Side-chain replacements in a minibinder against an Arabidopsis Gnk2-homologous domain

The starting design was a 67-residue minibinder that laid two helices across the strands of its target, the Gnk2-homologous domain of cysteine-rich repeat secretory protein 1 from Arabidopsis thaliana.

Target sequence: TYLLSYCYTSGNYTPNSSYKSNLDTLISVLDSQSSNKGFYSYASGSSPTTTVYGSYLCRGDISSSTCETCISRASKNVFIWCPVQKEAIIWYEECFLRYSSRKI

Starting design: QKMSPKEYKAAKKELAEIVRILLKVVEENPQQFQPPKPMSKEELKQFILRKGAEFIGDPNFAEEVLQ

The predicted pose of the binder on its target:
């Protein structure tokens, strides 16, 4: 169940940018880990100005399949709620996902 | 999913830091949030604190955040 989202107003990325490419990679990596881990962090990119940092956290009392389903939904819906923001958070009853241009 | 004690401690610390940031935003710019239903500023703060405690499974989580 959806709880909350927050789209930072500190900066936007351009859809065809290196930042967006690194963000897509980050989200893909986080999504891929959700079947194995309840908490994971990753940094995507090699340049200080285009690196994207992110993490997710699943509740400790849910199954791995529930975690995977929640993170897959969060991965898609974070861009629906926050289409161009460099930093965003989306929070569900089952999981939490965030990404940022700043190290977290 | 089962977390090791080290992973749980790290996750709890990260969530506490995030919640502190969110509470600051509630004070400064509550309209930037998209809650599941209309909430006053105080309701939103209590919602975030309660859901954080439920999420991490620690009833004392709100006290840790507000220190």
């Amino acid at each position: 169940t959806y709880l909350l989202s927050y789209c930072y107003t500190s900066g936007n990325y351009t859809p065809n940018s290196s930042y967006k490419s690194n963000l897509d990679t980050l989200i893909s990596v986080l999504d891929s880990q959700s079947s194995n881990k309840g908490f994971y962090s990753y940094a995507s990119g090699s340049s200080p100005t285009t690196t994207v940092y992110g993490s997710y956290l699943c509740r400790g009392d849910i199954s791995s399949s529930t975690c995977e389903t929640c993170i897959s939904r969060a991965s898609k819906n974070v861009f629906i709620w926050c289409p161009v923001q460099k930093e965003a958070i989306i929070w569900y009853e089952e999981c939490f996902l965030r990404y940022s241009s700043r190290k977290i | 999913q089962k977390m090791s004690p080290k992973e749980y401690k790290a996750a709890k610390k990260e969530l506490a830091e995030i919640v502190r940031i969110l509470l600051k935003v509630v004070e400064e710019n509550p309209q930037q949030f998209q809650p599941p239903k209309p909430m006053s500023k105080e309701e939103l703060k209590q919602f975030i604190l309660r859901k954080g405690a439920e999420f991490i499974g620690d009833p004392n989580f709100a006290e840790e955040v507000l220190q």

Binder helix 1 ran from target Leu57 past Phe96 to Tyr6, while helix 2 covered target Leu3, Leu4 and Trp91. The binder's N-terminus and the loop between these helices added backbone hydrogen bonds. Every structure here, and the direction of every change in binding, came from computation and was never checked by measurement. Each step was compared with the template, meaning the best design up to that point, and all replacements were in the binder.

1. Val25Ala and Phe47Leu were evaluated together, and the result was a tighter predicted binder than the starting template. Ala25 in helix 1 still met target Tyr6, whereas Leu47 in helix 2 only grazed target Leu3, where the phenylalanine had rested. Binder Gln32 traded its hydrogen bond to target Tyr6 for a backbone one with Cys7. Neither replacement could be credited alone, and both were carried forward.

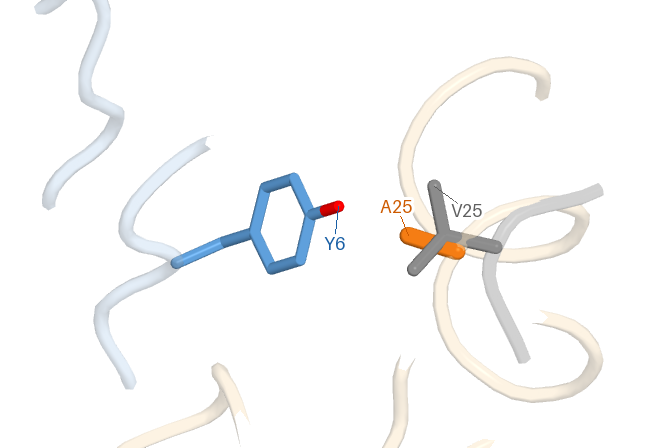
Val25Ala beside target Tyr6, with the old side chain in gray, the new one in orange and the target in blue. In every panel, a dashed line is a polar contact in that particular model; some don't hold up in repeat predictions, and the text doesn't count them.

2. In the modelled complex, the Ile18Val, Ile21Thr and Phe55Met variant bound about as favorably as the template. In helix 1, Val18 lost target Ile89 and Thr21 settled against target Tyr8. Met55 in helix 2 kept most of the ring's partners, including target Leu57 and Trp91, suggesting that a flexible hydrophobic chain could stand in. The template stayed.

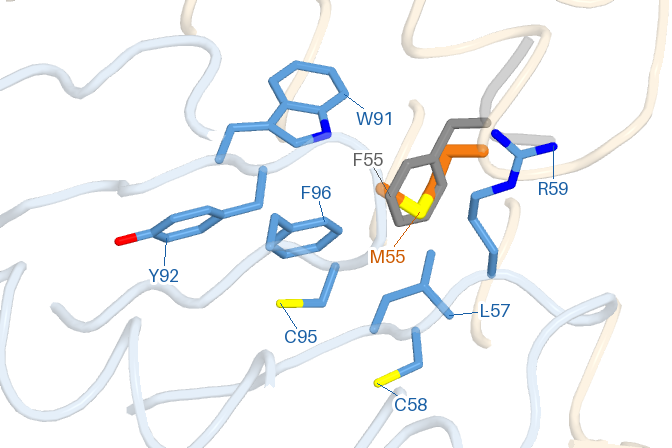
Phe55Met among target Leu57, Arg59, Trp91 and Cys95.

3. With Gln1Asn, Ile18Val and Phe55Gln, predicted affinity was lower than the template's. Asn1 kept the backbone bond to target Ile62, and Val18 kept the isoleucine's partners. Gln55 hydrogen-bonded to target Trp91 and the Leu57 backbone but let go of Cys58, Arg59, Glu94 and Cys95. An amide may have been a poor exchange for that broad packing.

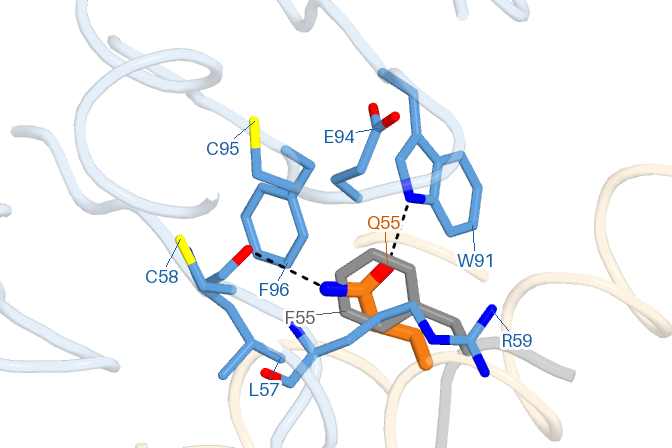
Phe55Gln with target Leu57, Cys58, Arg59 and Trp91.

4. Gln1Asn, Ile18Val and Val26Ala had essentially no effect on predicted binding and were not kept. Asn1 hydrogen-bonded to target Ser64, which the glutamine had leaned on, Val18 held the same neighbors, and position 26 in helix 1 made no lasting target contact either way. Since the first two replacements were tolerated here, suspicion for step 3 fell on Gln55.

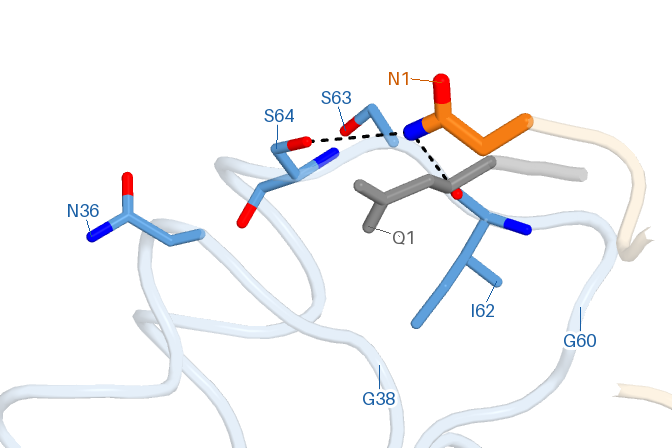
Gln1Asn near target Ile62, Ser63 and Ser64.

5. Given Gln1Asn and Phe55Gln, computed binding dropped below the template's. Asn1 bonded to target Ser64 but lost the backbone link to Ile62, and Gln55 again swapped extensive packing for hydrogen bonds to target Leu57 and Trp91. Burying an amide strips away its water, and the new bonds probably did not repay that cost.

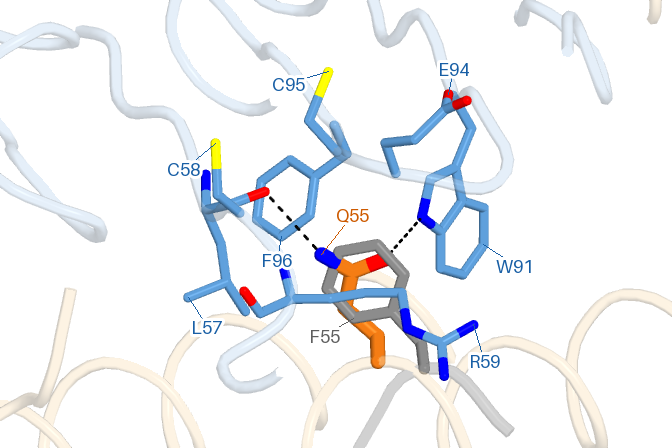
Phe55Gln surrounded by target Leu57, Trp91, Glu94 and Cys95.

6. Met3Leu and Ile18Val were evaluated next, and the result was predicted to bind about as tightly as the template. Binder residue 3, in the N-terminal loop, went from skimming target Leu57, Cys58 and Gly60 to touching Gly38. Val18 still reached target Ile89, Phe96 and Arg98, so isoleucine's extra carbon looked dispensable. Neither was adopted.

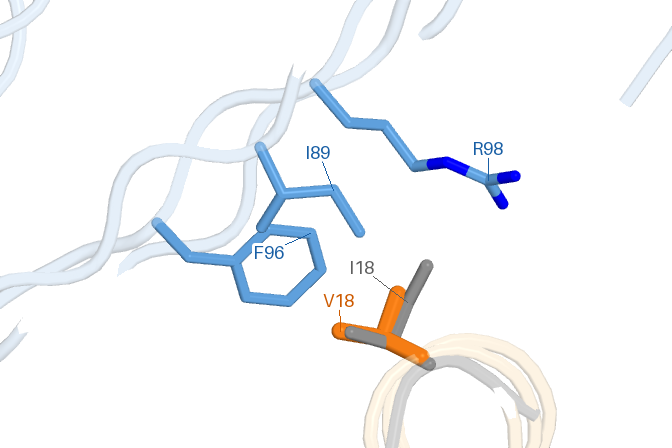
Ile18Val facing target Ile89, Phe96 and Arg98.

7. Modelled with the target, the Ala25Trp, Pro35Ser and Gly52Leu variant bound far less favorably than the template. Trp25 spread from target Tyr6 to Tyr8 and Glu87, loop residue Ser35 met target Leu4, and position 52 in helix 2 still only brushed target Trp91. Binder Ala11, Ile18 and Leu22 each lost a partner, hinting that the indole displaced helix 1, though no replacement was isolated.

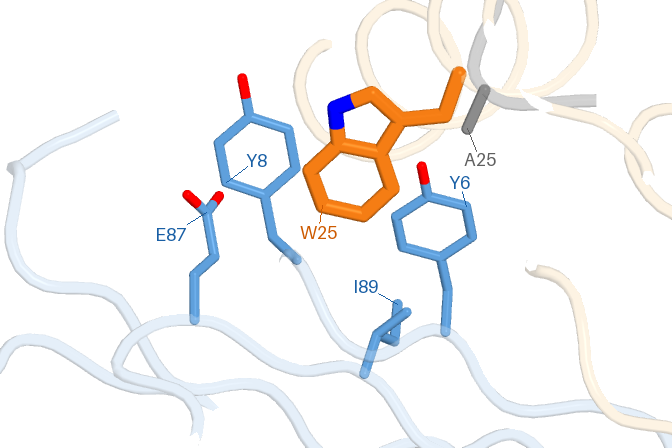
Ala25Trp with target Tyr6, Tyr8, Glu87 and Ile89.

8. For Met3Ile, Leu22Ile and Ala25Phe, expected affinity was far lower than the template's. Ile3 touched target Gly38, Ile22 in helix 1 lost target Tyr6, and Phe25 extended to target Tyr8. As in step 7, binder Ala11 left target Leu57 and binder Ile18 left target Ile89. Bulk at position 25 was the shared suspect, although branching at 22 may have contributed.

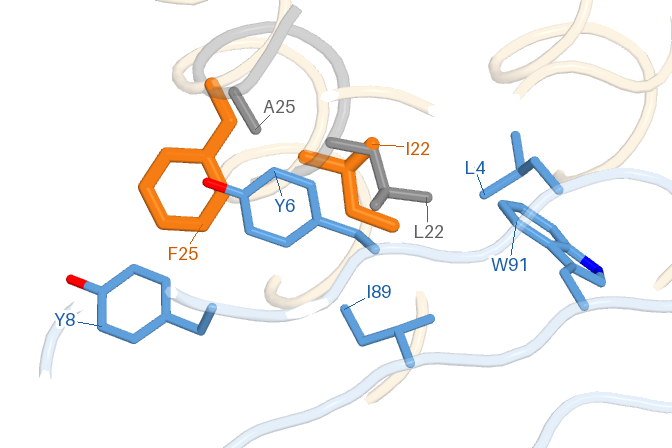
Leu22Ile and Ala25Phe near target Tyr6, Tyr8, Ile89 and Trp91.

9. Ile18Val, Leu47Phe and Phe55Met improved predicted binding over the template. The restored Phe47 sat against target Leu3 again, Val18 kept target Ile89 and Phe96 but not Arg98, and Met55 gave up only target Cys58. Val18 and Met55 had been part of a neutral set in step 2, so the longer reach of Phe47 plausibly helped, though that set also carried Thr21. All three entered the template.

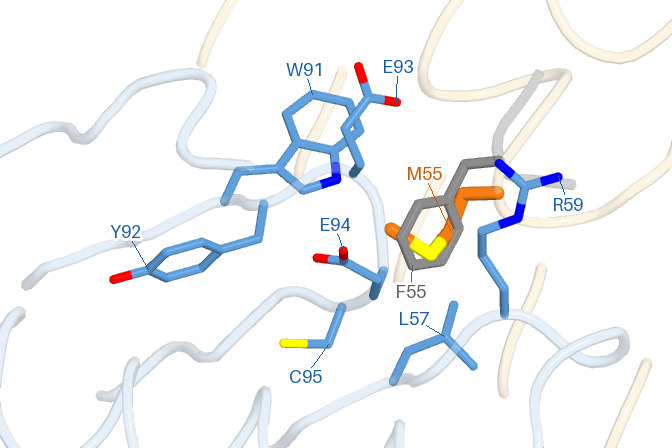
Phe55Met beside target Leu57, Arg59, Trp91 and Glu94.

10. Given Gln1Met alone, computed binding rose. The glutamine had touched target Lys37 and Ser64 and bonded to the Ile62 backbone. Methionine kept these, added target Asn36, Gly38 and Cys67, and formed backbone hydrogen bonds with target Arg59 and Gly60. Its nonpolar chain seemed to seat the terminus more snugly between the target's loops. Met1 was carried forward.

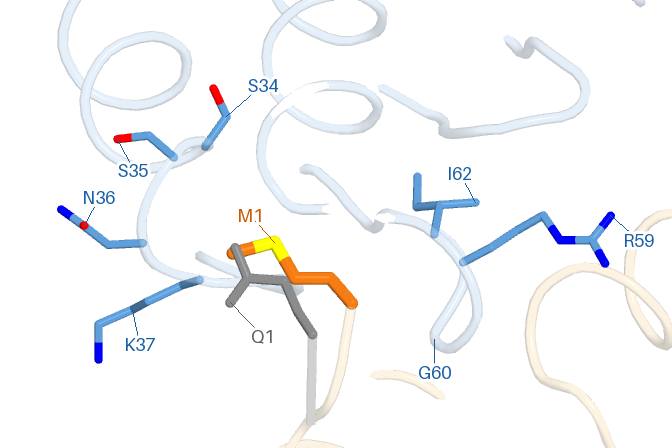
Gln1Met among target Asn36, Lys37, Arg59, Gly60 and Ile62.

11. Met1Gln, Gln34Lys and Pro36Val were evaluated as a set, giving about as tight a predicted binder as the template, which stayed. This time Gln1 retained much of methionine's seating. In the binder's middle loop, Lys34 remained on target Trp81 and added backbone bonds to Tyr2 and Ser5. Val36 bonded to the target Leu3 backbone, which proline had hardly reached. These gains may have offset losing Met1.

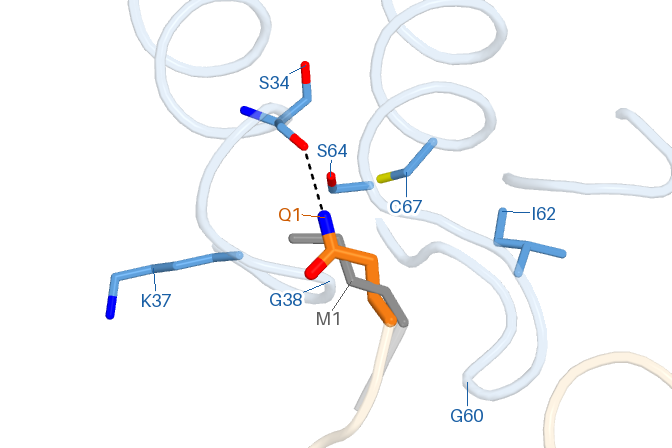
Met1Gln with target Ser34, Gly38, Ser64 and Cys67.

12. In the modelled complex, the Ala25Tyr variant bound less favorably than the template. Tyr25 kept target Tyr6, reached Tyr8 and hydrogen-bonded to Glu87, yet binder Ala11 and Glu14 lost target Leu57 and Phe96, respectively. This single replacement supported the idea that a large ring here gained local contacts at the expense of the rest of helix 1.

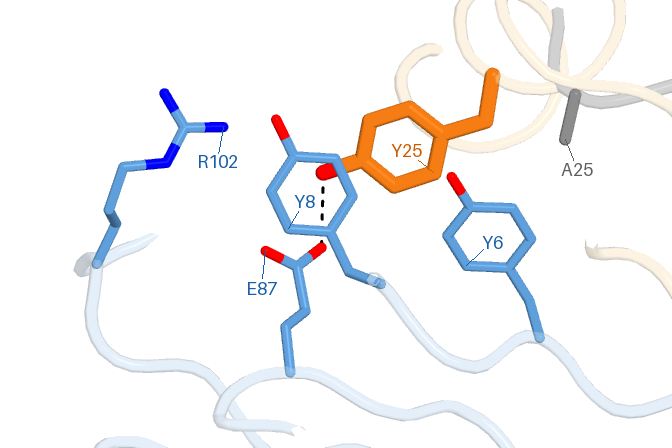
Ala25Tyr beside target Tyr6, Tyr8 and Glu87.

13. With Met1Gln and Pro36Val, predicted affinity was about the same as the template's. Gln1 lost target Asn36, Lys37 and Arg59, while Val36 lay against target Tyr2 and Leu3 and again bonded to the latter's backbone. Unlike proline, valine has a backbone NH to donate, which may have compensated, even without Lys34. The template was unchanged.

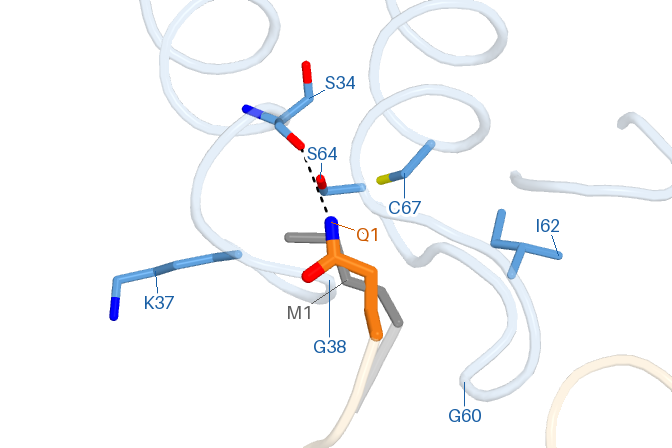
Met1Gln near target Lys37, Gly60, Ile62 and Ser64.

14. Ala25Val greatly weakened predicted binding relative to the template. Both side chains met target Tyr6, but with valine, binder Ile21 and Phe33 lost that ring, while binder Gln32 regained its hydrogen bond to it. A beta-branched residue probably crowded the tyrosine, and valine also suits a helix less well. In hindsight, Ala25 was the likely source of the gain in step 1.

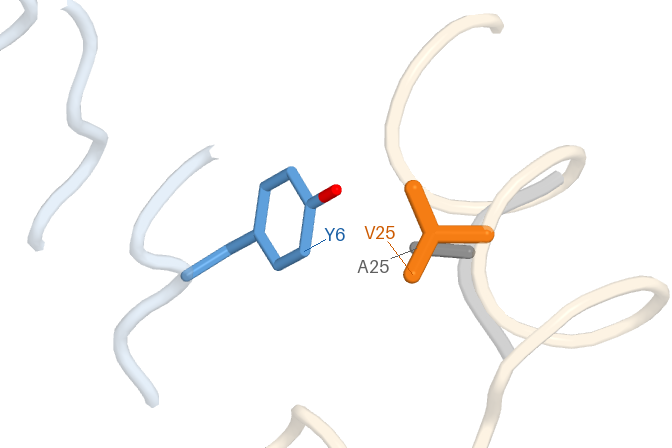
Ala25Val next to target Tyr6.

15. Given Ala25Val and Gln34Lys, computed binding dropped below the template's. Val25 stayed on target Tyr6, and binder Ile21 again lost it. Lys34 lay against target Trp81, as glutamine had, and added a backbone hydrogen bond to target Tyr2. The setback was smaller than with valine alone, so lysine may have softened it.

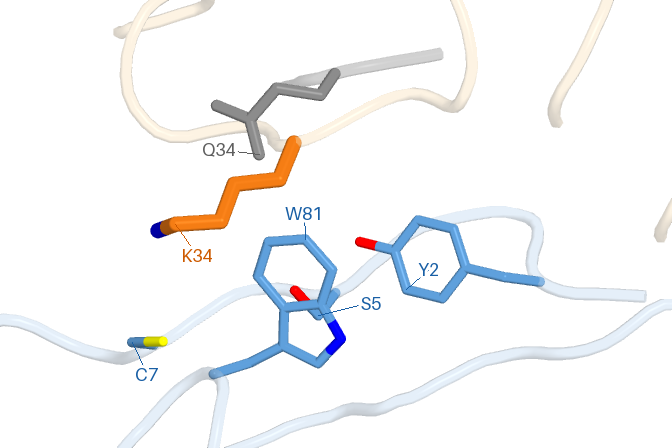
Gln34Lys with target Tyr2, Ser5, Cys7 and Trp81.

16. Ala25Val, Gln34Lys and Pro36Val were evaluated together, and the result was a looser predicted binder than the template. Lys34 gained hydrogen bonds with target Tyr2, Ser5 and Trp81, and Val36 with target Leu3. With Val25 against target Tyr6, however, binder Ile21 was once more off that ring. A better-connected loop apparently could not make up for the valine at 25.

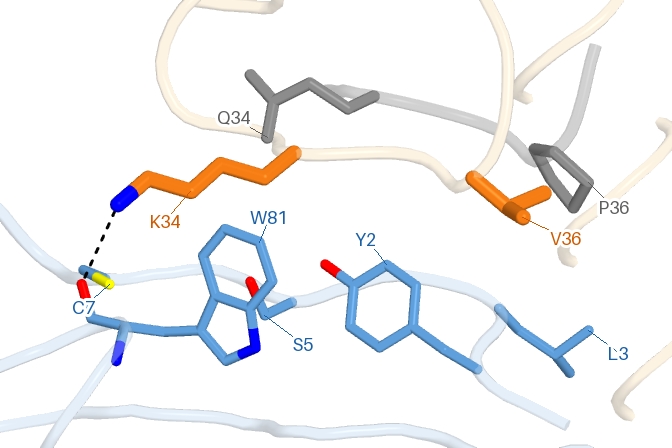
Gln34Lys and Pro36Val along target Tyr2, Leu3, Ser5 and Trp81.

17. Modelled with the target, the Lys2Ser, Glu14Thr and Ala25Leu variant bound less favorably than the template. Ser2 lost only a glancing touch on target Gly60. Thr14 in helix 1 kept target Phe39 but gave up Phe96, the hydrogen bond to Ser55 and the salt bridge with Arg98. Leu25 extended to target Tyr8. Either the missing carboxylate or the added bulk could have been responsible.

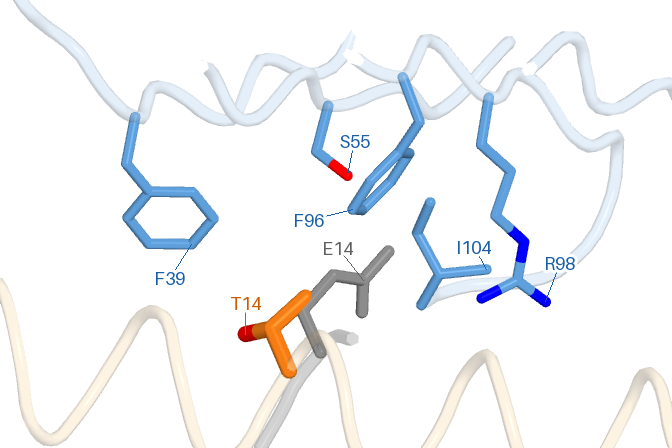
Glu14Thr facing target Phe39, Ser55, Phe96 and Arg98.

18. Lys51Met weakened predicted binding compared with the template. In helix 2, lysine had laid its aliphatic stem along target Leu3 and Trp91 and paired its charge with target Glu93. Methionine preserved that packing and added target Leu4 but could not form the salt bridge. The charge likely mattered, especially with binder Glu54 close to the same target glutamate.

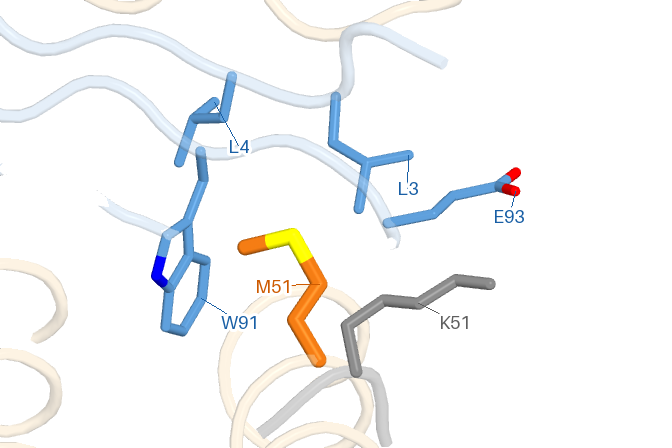
Lys51Met among target Leu3, Leu4, Trp91 and Glu93.

19. Given Glu7Val, computed binding stayed about level with the template's. This helix 1 position exchanged a salt bridge with target Lys37 for nonpolar contact with target Phe39. Either the two were of similar worth or neither counted for much, and the contacts did not settle which. The replacement was not kept.

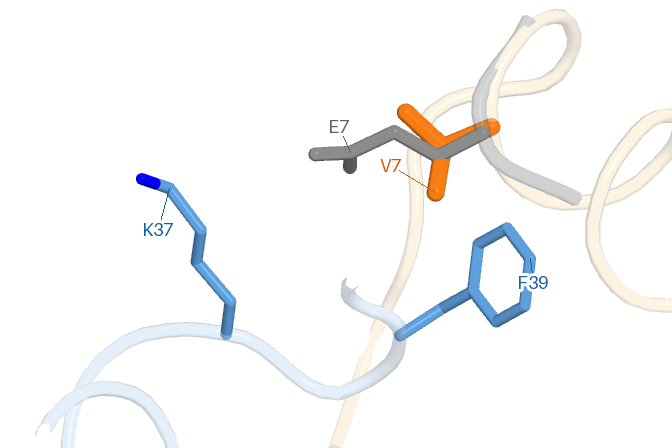
Glu7Val with target Lys37 and Phe39.

The best design overall was the template from step 10, which differed from the start by Gln1Met, Ile18Val, Val25Ala and Phe55Met. It was predicted to bind far better than the starting design, with a confidently modelled interface.

Final design: MKMSPKEYKAAKKELAEVVRILLKAVEENPQQFQPPKPMSKEELKQFILRKGAEMIGDPNFAEEVLQ

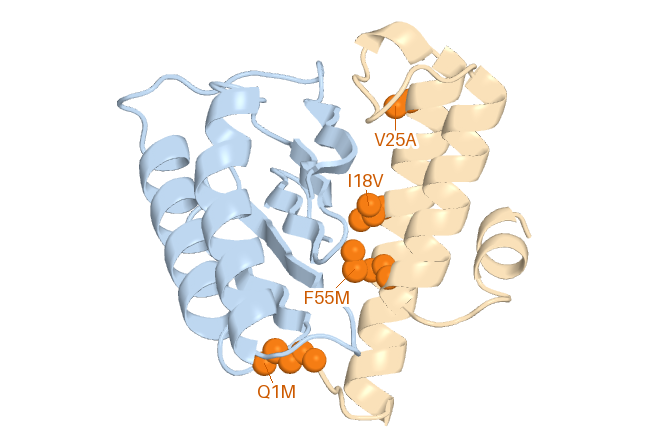
The whole final complex, with the target in pale blue, the binder in pale orange and the side chains that differ from the start as orange spheres.

Taken together, the predictions favored a binder that lay close against the target's strands, with binder Leu15, Leu22 and Phe33 covering nonpolar residues there. The clearest preference was for alanine at binder position 25, opposite target Tyr6. Position 55 suited a hydrophobic side chain, phenylalanine or methionine, against target Leu57 and Trp91, and position 18 accepted isoleucine or valine. Methionine was favored at position 1, although glutamine matched it when accompanied by Val36, and phenylalanine was probably preferable at 47. Among the charges, the predictions favored binder Lys51 opposite target Glu93 and, less certainly, binder Glu14 opposite target Arg98, while Glu7 was replaceable.

The things to avoid, by the same predictions, were valine, leucine or an aromatic ring at binder position 25, glutamine at 55, and loss of the positive charge at 51, even where those replacements brought new contacts of their own.